# Shaping an antibody Fv against glycine cleavage system H protein

Our target is the bacterial glycine cleavage system H protein: MAINGEFYFAKSHEWISKNADDKFYIGISDFAQSELGDVVYVSFPEVGKVYEKGDKIGEIESVKSVSEIYAPVSLKIISVNSKLNDNPELINRQPYDAGFVAEAEVSDSSDVDGLMDKNAYESFITSIHE

We start from this Fv: VH: QVQLQESGPGLVKPSETLSLTCTVSGFSVSSHPLHWVRQAPGKGLEWLGVIYPNGITYYNTPFTSRLTISVDTSKNQFSLKLSSVTAADTAVYYCARRDDFALDHWGQGTLVTVSS VL: EIVLTQSPDFQSVTPKEKVTITCRASQSVNSYLHWYQQKPDQSPKLLIKHASTLESGIPSRFSGSGSGTDFTLTINSLEAEDAATYYCQQSYSKLYTFGQGTKLEIK

Predicted complex (target, then binder):
């Protein structure tokens, strides 16, 4: 699957991307997966559940640490990437594509405009890394 | 409803392999890390190991050479094999599910006695 | 290996009294510390996860506190059915460990 929409980022390193047919995908950034290390397990959000911005929706466990996943905007989970059960390393290898975590529905798609675009996010991670 | 149930022989001879199966219902063995814990008579709980949905395992240090945990997704079961057993391996064996980093559901436990 | 040391090993208690059980970790486990109750001839039952979060269906007289290395399980008004052995357990490390257990008996 190719995720080819524009990517928007939360300060907690989740991304959301609006794609064809108003499908939204969510995952974690390349920076986040590199800080976590080799992923061994994903605790998925609940399918069909509505989450408010900032709610914990899941967790990603690596060989060295755990990272909580937060809703970057208010959203409803439509489906989860169940391939991550057998191949959680897709998060490491393809964080913006096959390693996505879930598909979501966003009732007000303009909510993503309040997040960082790619350029703003790159500046952000450079500033906190120092 | 989440349930786990251990099964297997209650008596194993020294030097042989202890083999147990945990049958689960109410969830898939592919969705949660799955653990084995044992308790020798009159003693505390001893963690044995875990298997993750992707097949990665971690074993408690004393058991790394003798313990195998595996999963059978078609039967919704996971299993324990402990080779070269001695009387020190006599215990009640529990299977358990991890959710939110805690062992939230446990089987009833099954006593395995290692004796000639 | 992260060693968990519980105190006391054993306590004989009177109903309605407040009981505290401590668990000390040999290194920080942040809040990845959980408490289990085990009654005679039964499997362990999760009481409290992440140091202080009460599991669904557990009576509110049970509470937990702490983070890092020092943790406490409290039973605010002991009931007769609370006679059991209590274990702390950490999941901070991939190699899980249990405390040695604390046995509570009714006077």

Nothing here comes from a binding experiment; every structure and outcome is a prediction.

## CDR-H2 and its neighbours

We begin with threonine in place of H:Asn54 (each chain is numbered sequentially; H: and L: mark the heavy and light chains, and target residues have no prefix). The asparagine rests against Pro88 and shares a backbone hydrogen bond with Asn85. Predicted affinity decreases. Threonine still reaches Pro88 but loses the bond, perhaps because its branched side chain shifts the loop's backbone.

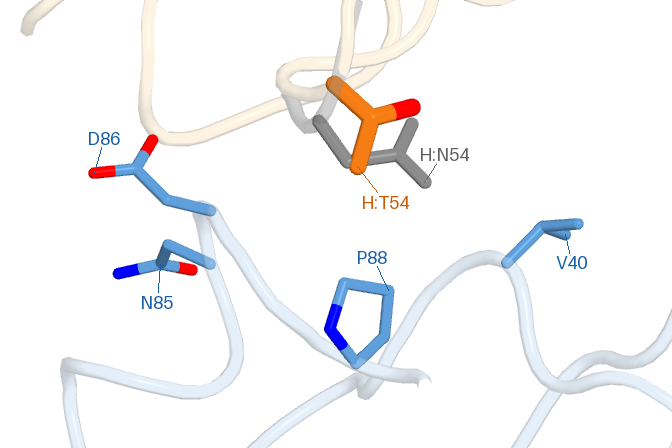
Threonine (orange) in place of H:Asn54 (gray), with target residues including Asn85 and Pro88 in blue. Each close-up shows one of several predicted models, with close polar atoms joined by dashes; the description keeps to bonds found in a majority of the models.

Round two pairs arginine in place of H:Tyr58 with phenylalanine in place of L:Tyr32. The first tyrosine grazes Val40 and Val63, the second Val66. The pair underperforms badly in silico. No reliable binding pose emerges, so we cannot assign blame to either replacement.

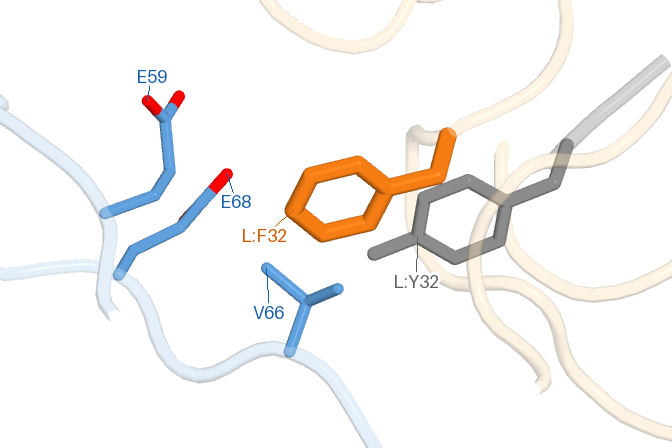
Phenylalanine in place of L:Tyr32, near Glu59, Val66 and Glu68.

Next come leucine in place of H:Pro53, which lies against Tyr41 and Asn85, and methionine in place of H:Asn54, the partner of Asn85 and Pro88. This is expected to hurt severely. The Fv's placement becomes uncertain; changing adjacent residues may reshape the turn.

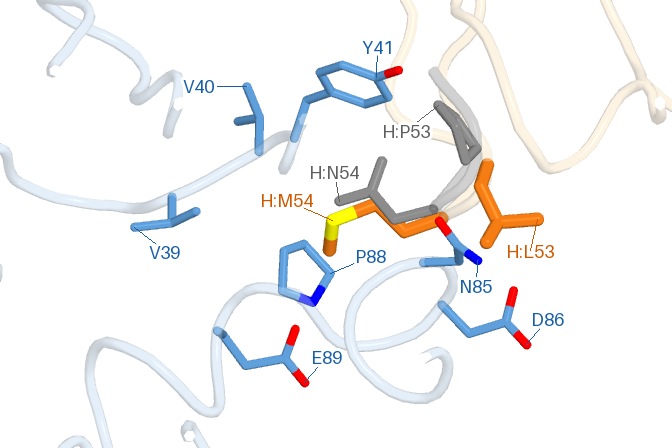
Leucine and methionine in place of H:Pro53 and H:Asn54, overlaid on the baseline pose near Tyr41, Asn85 and Pro88.

Round four puts arginine in place of H:Tyr52 and isoleucine in place of H:Phe101. The tyrosine covers Val40, Tyr41 and Glu61, hydrogen bonding to that glutamate, while the phenylalanine spans Glu59, Glu61 and Val66. Predicted affinity decreases sharply, and the modelled complex is unreliable. Losing both rings plausibly costs too much packing, even with a positive charge offered to an acidic patch.

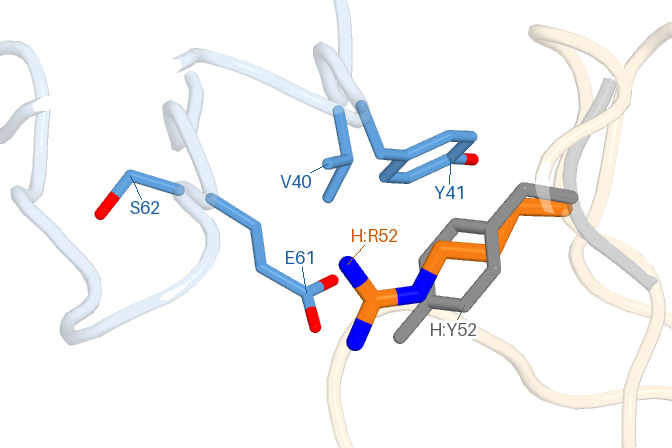
Arginine in place of H:Tyr52, overlaid on the baseline pose near Val40, Tyr41 and Glu61.

Now consider valine in place of H:Tyr58, which only brushes Val40 and Val63. The prediction is essentially unchanged, and the starting design remains our baseline. Valine makes no lasting contact. Elsewhere, L:Tyr32 gains a hydrogen bond to Glu68 while H:Asp100 loses its salt bridge to Lys56, changes that may cancel.

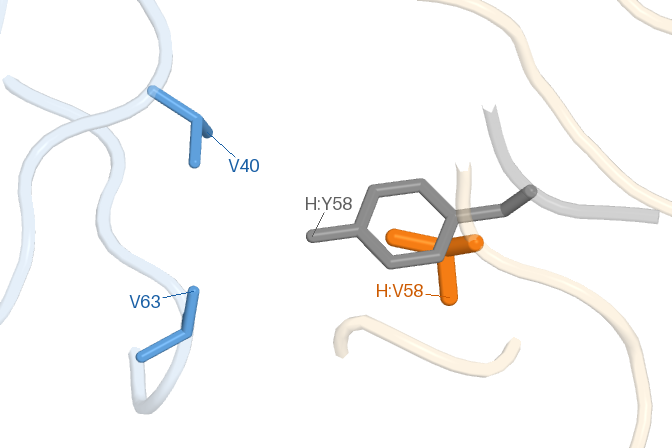
Valine in place of H:Tyr58, with Val40 and Val63.

What about alanine in place of H:Tyr52, the ring over Val40, Tyr41 and Glu61? It underperforms by a wide margin in silico, with no dependable pose. This time the position is isolated: a methyl group presumably cannot supply the ring's packing or its hydrogen bond to Glu61.

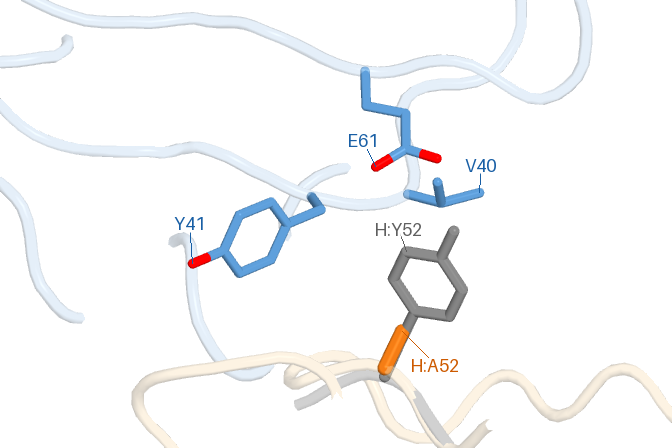
Alanine in place of H:Tyr52, overlaid on the baseline pose near Val40, Tyr41 and Glu61.

Round seven combines glutamine in place of H:Asn54, beside Asn85 and Pro88, with valine in place of H:Phe101, over Glu59, Glu61 and Val66. Together they are expected to hurt greatly, and no convincing complex forms. A longer amide may fit poorly and valine may leave a gap, but we cannot separate the two.

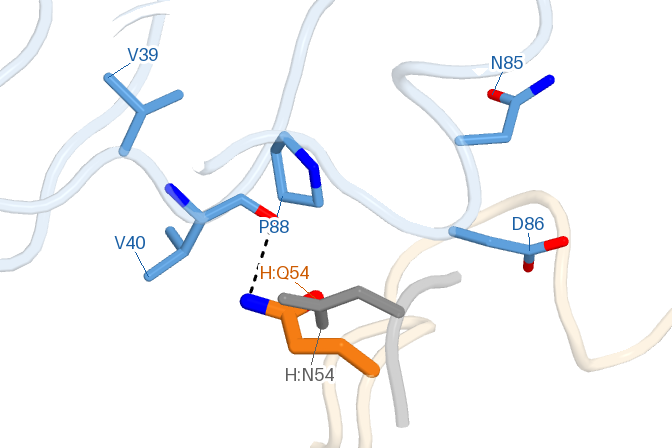
Glutamine in place of H:Asn54, near Val40, Asn85 and Pro88.

## The CDR-H2 tip and CDR-L3

Round eight brings tyrosine in place of H:Pro53, which touches Tyr41 and Asn85, and glutamine in place of L:Ser93, which has no regular partner. Predicted affinity increases, and both replacements enter the baseline.

H:Tyr53 leans on Asn85, and L:Gln93 hydrogen bonds to the backbone of Lys64. H:Tyr58 settles onto Val40 and Val63, and L:Tyr32 bonds to Glu59. In exchange, H:Ser31 loses its backbone bond to Tyr41, H:Asn54 its Pro88 contact, and H:Asp100 its bridge to Lys56. The Fv may be seated more favorably, though neither replacement can claim the credit alone.

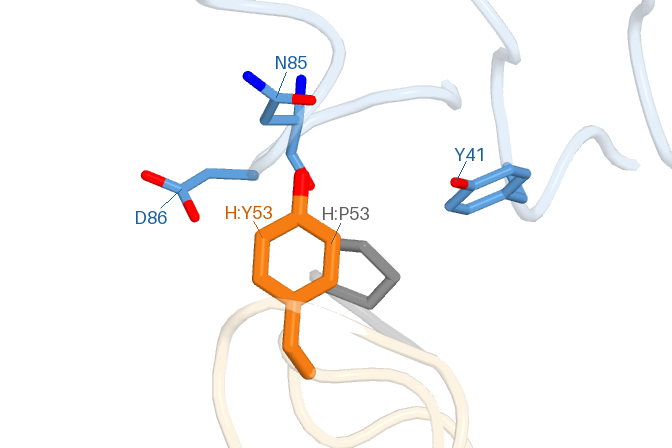
Tyrosine in place of H:Pro53, near Tyr41, Asn85 and Asp86.

Then we have proline in place of L:Leu95, a residue without consistent target contact. The variant outperforms the baseline in silico and is carried forward. Proline has no consistent contact either, although H:Tyr53 now meets Tyr41 and H:Tyr58 leaves Val40. The benefit is probably indirect, with proline steadying the shape of CDR-L3.

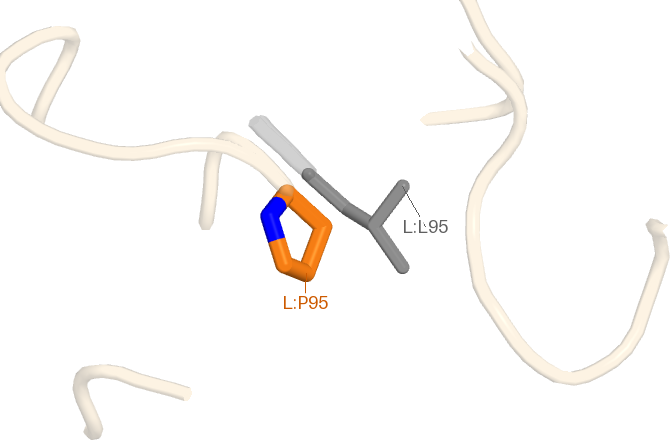
Proline in place of L:Leu95, with no target residue near enough to draw.

## CDR-H3

Round ten tests histidine in place of H:Phe101, the ring across Glu59, Glu61 and Val66. We see a large decrease in predicted affinity. Histidine keeps Glu59 and Val66, even adding a hydrogen bond to Glu59, but no longer covers Glu61. Meanwhile H:Pro33 and H:Tyr52 come away from Tyr41, and H:Tyr53 loses a hydrogen bond to Asn85. The larger, nonpolar ring seems to support the surrounding interface in a way the new bond cannot.

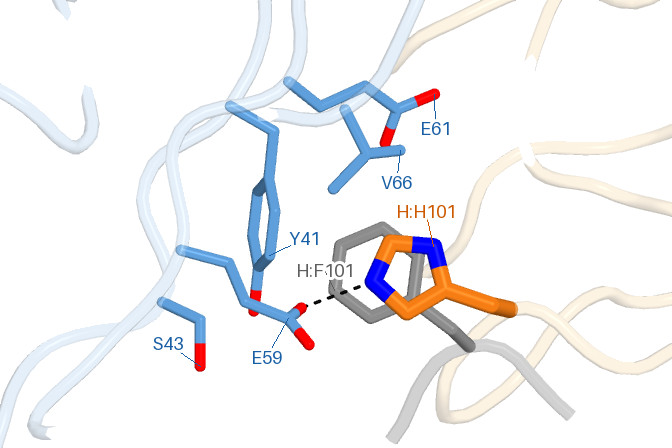
Histidine in place of H:Phe101, near Tyr41, Glu59, Glu61 and Val66.

## CDR-H2 beside Asn85 and Val63

Take valine in place of H:Tyr53, which currently touches Tyr41 and Asn85 and hydrogen bonds to the latter. It is expected to make little difference, so tyrosine stays. Valine merely skims both residues, suggesting that those contacts contribute little.

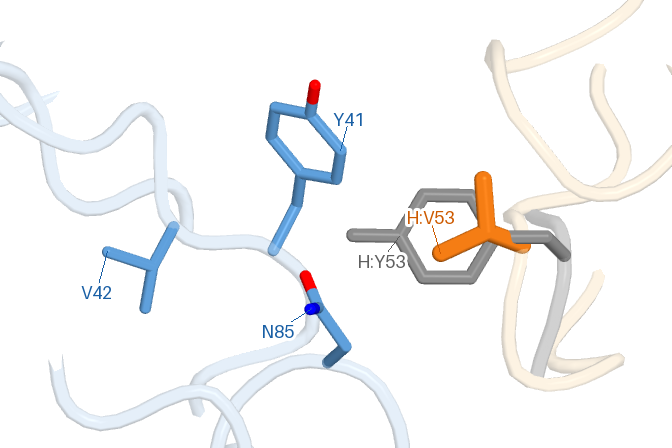
Valine in place of H:Tyr53, near Tyr41, Val42 and Asn85.

Round twelve returns to valine in place of H:Tyr58, whose ring now sits against Val63. Here it is expected to help, and it joins the baseline. Valine keeps the Val63 contact while L:Lys94 loses its own, so the contacts do not explain the gain. Notice that the same replacement was neutral earlier: its effect appears to depend on the surrounding sequence.

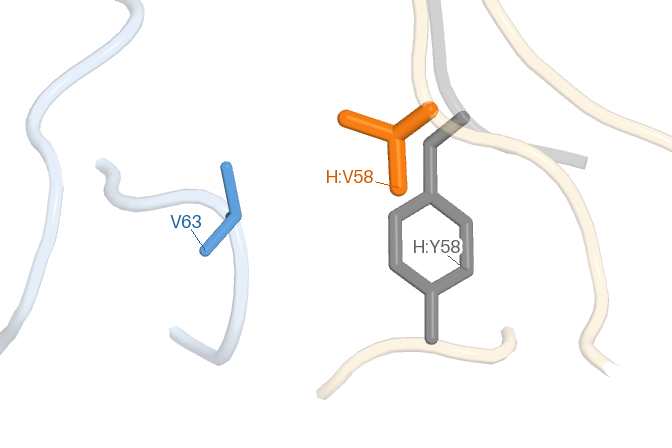
Valine in place of H:Tyr58, beside Val63.

Next is phenylalanine in place of H:Tyr53, which in this baseline touches only Asn85. Predicted affinity holds level, and the baseline stands. Phenylalanine reaches both Tyr41 and Asn85, and the hydroxyl looks dispensable.

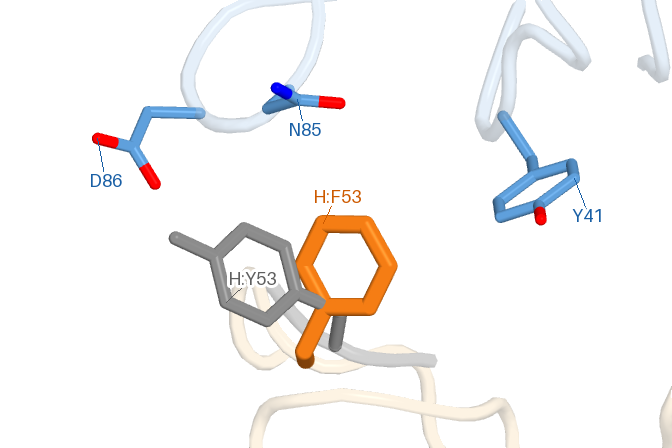
Phenylalanine in place of H:Tyr53, near Tyr41, Asn85 and Asp86.

## Around Glu68 and Tyr41

Round fourteen puts histidine in place of L:Tyr32, which hydrogen bonds to Glu59 and Glu68 and lies against Val66 and Glu68. It underperforms in silico. Histidine holds Glu59 and Val66 but loses Glu68. New hydrogen bonds link L:Asn30 to Glu68 and L:Tyr96 to Glu61, while H:Tyr53 leaves Asn85 and H:Asn54 loses its bond to the Val40 backbone. The smaller ring may simply cover this strand less well.

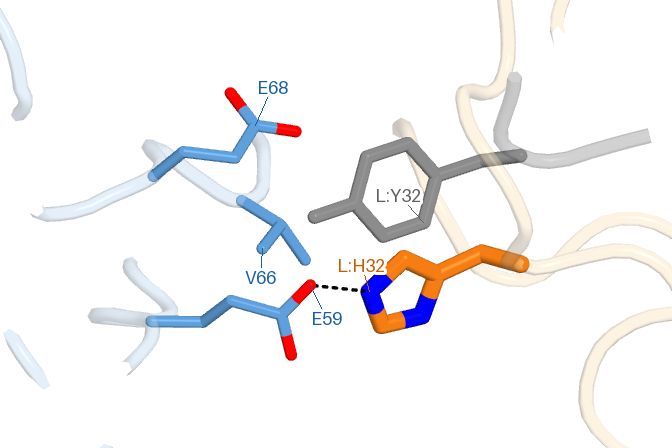
Histidine in place of L:Tyr32, near Glu59, Val66 and Glu68.

And glutamine in place of H:Tyr53, the ring resting on Asn85? It roughly ties the baseline in silico and is not kept. Glutamine just grazes Tyr41, and the bond from H:Asn54 to Val40 disappears. Apparently this position does not need a ring.

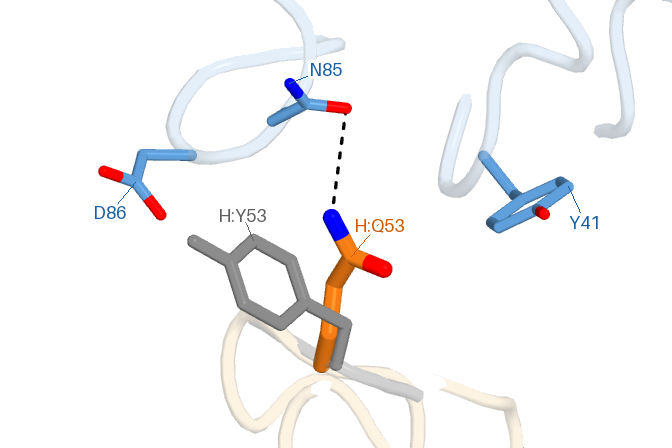
Glutamine in place of H:Tyr53, near Tyr41, Asn85 and Asp86.

Round sixteen joins isoleucine in place of H:Pro33, which contacts Tyr41, with phenylalanine in place of L:Tyr32, the partner of Glu59, Val66 and Glu68. Predicted affinity hardly moves, so neither is retained. Isoleucine keeps Tyr41, and phenylalanine covers all three partners without hydrogen bonds. The surrounding contacts shift as in round fourteen, and L:Lys94 also settles against Lys64. Ring coverage may therefore matter more than the hydroxyl, though isoleucine could be masking a cost.

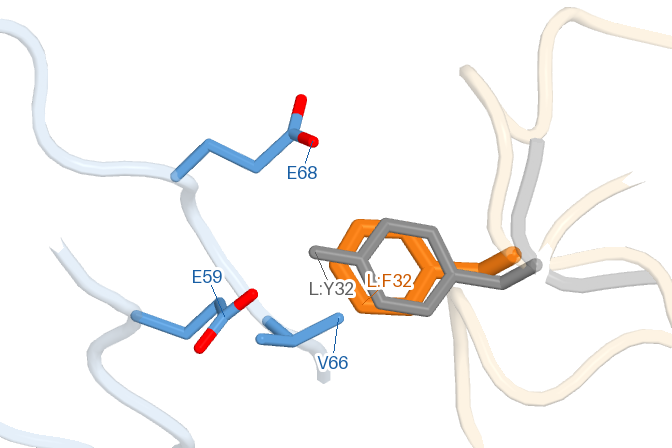
Phenylalanine in place of L:Tyr32, beside Glu59, Val66 and Glu68.

## The whole interface

The best design, from round twelve, carries H:Tyr53, H:Val58, L:Gln93 and L:Pro95, and far outperforms the start in silico.

Here is its sequence: VH: QVQLQESGPGLVKPSETLSLTCTVSGFSVSSHPLHWVRQAPGKGLEWLGVIYYNGITVYNTPFTSRLTISVDTSKNQFSLKLSSVTAADTAVYYCARRDDFALDHWGQGTLVTVSS VL: EIVLTQSPDFQSVTPKEKVTITCRASQSVNSYLHWYQQKPDQSPKLLIKHASTLESGIPSRFSGSGSGTDFTLTINSLEAEDAATYYCQQSYQKPYTFGQGTKLEIK

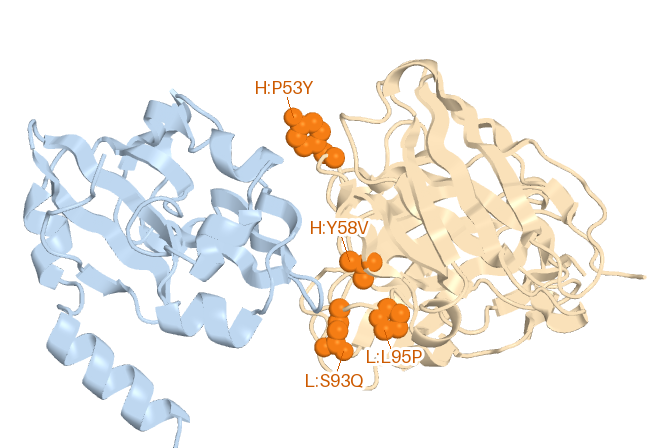
The final complex, with the target pale blue, the Fv pale orange and side chains differing from the start as orange spheres.

So what does this target want? The predictions favor aromatic rings laid across its exposed strands: H:Tyr52 over Val40, Tyr41 and Glu61, H:Phe101 over Glu59, Glu61 and Val66, and L:Tyr32, or possibly phenylalanine, over Val66 and Glu68. Around them, the confidently modelled complex has H:Arg98 and L:Lys94 forming salt bridges to Glu61, and the CDR-L3 backbone pairing with Lys64 and Val66.

They also favor H:Asn54, which bonds to the target's backbone, L:Pro95 within CDR-L3 and, in that setting, the compact H:Val58 against Val63. H:Tyr53 and L:Gln93 are favored as a pair, although valine, phenylalanine or glutamine serves about as well as that tyrosine.

They argue against stripping the ring from H:Tyr52, against threonine in place of H:Asn54, and against histidine in place of H:Phe101 or L:Tyr32. Even on this acidic surface, a hydrogen bond is not predicted to make up for lost ring packing.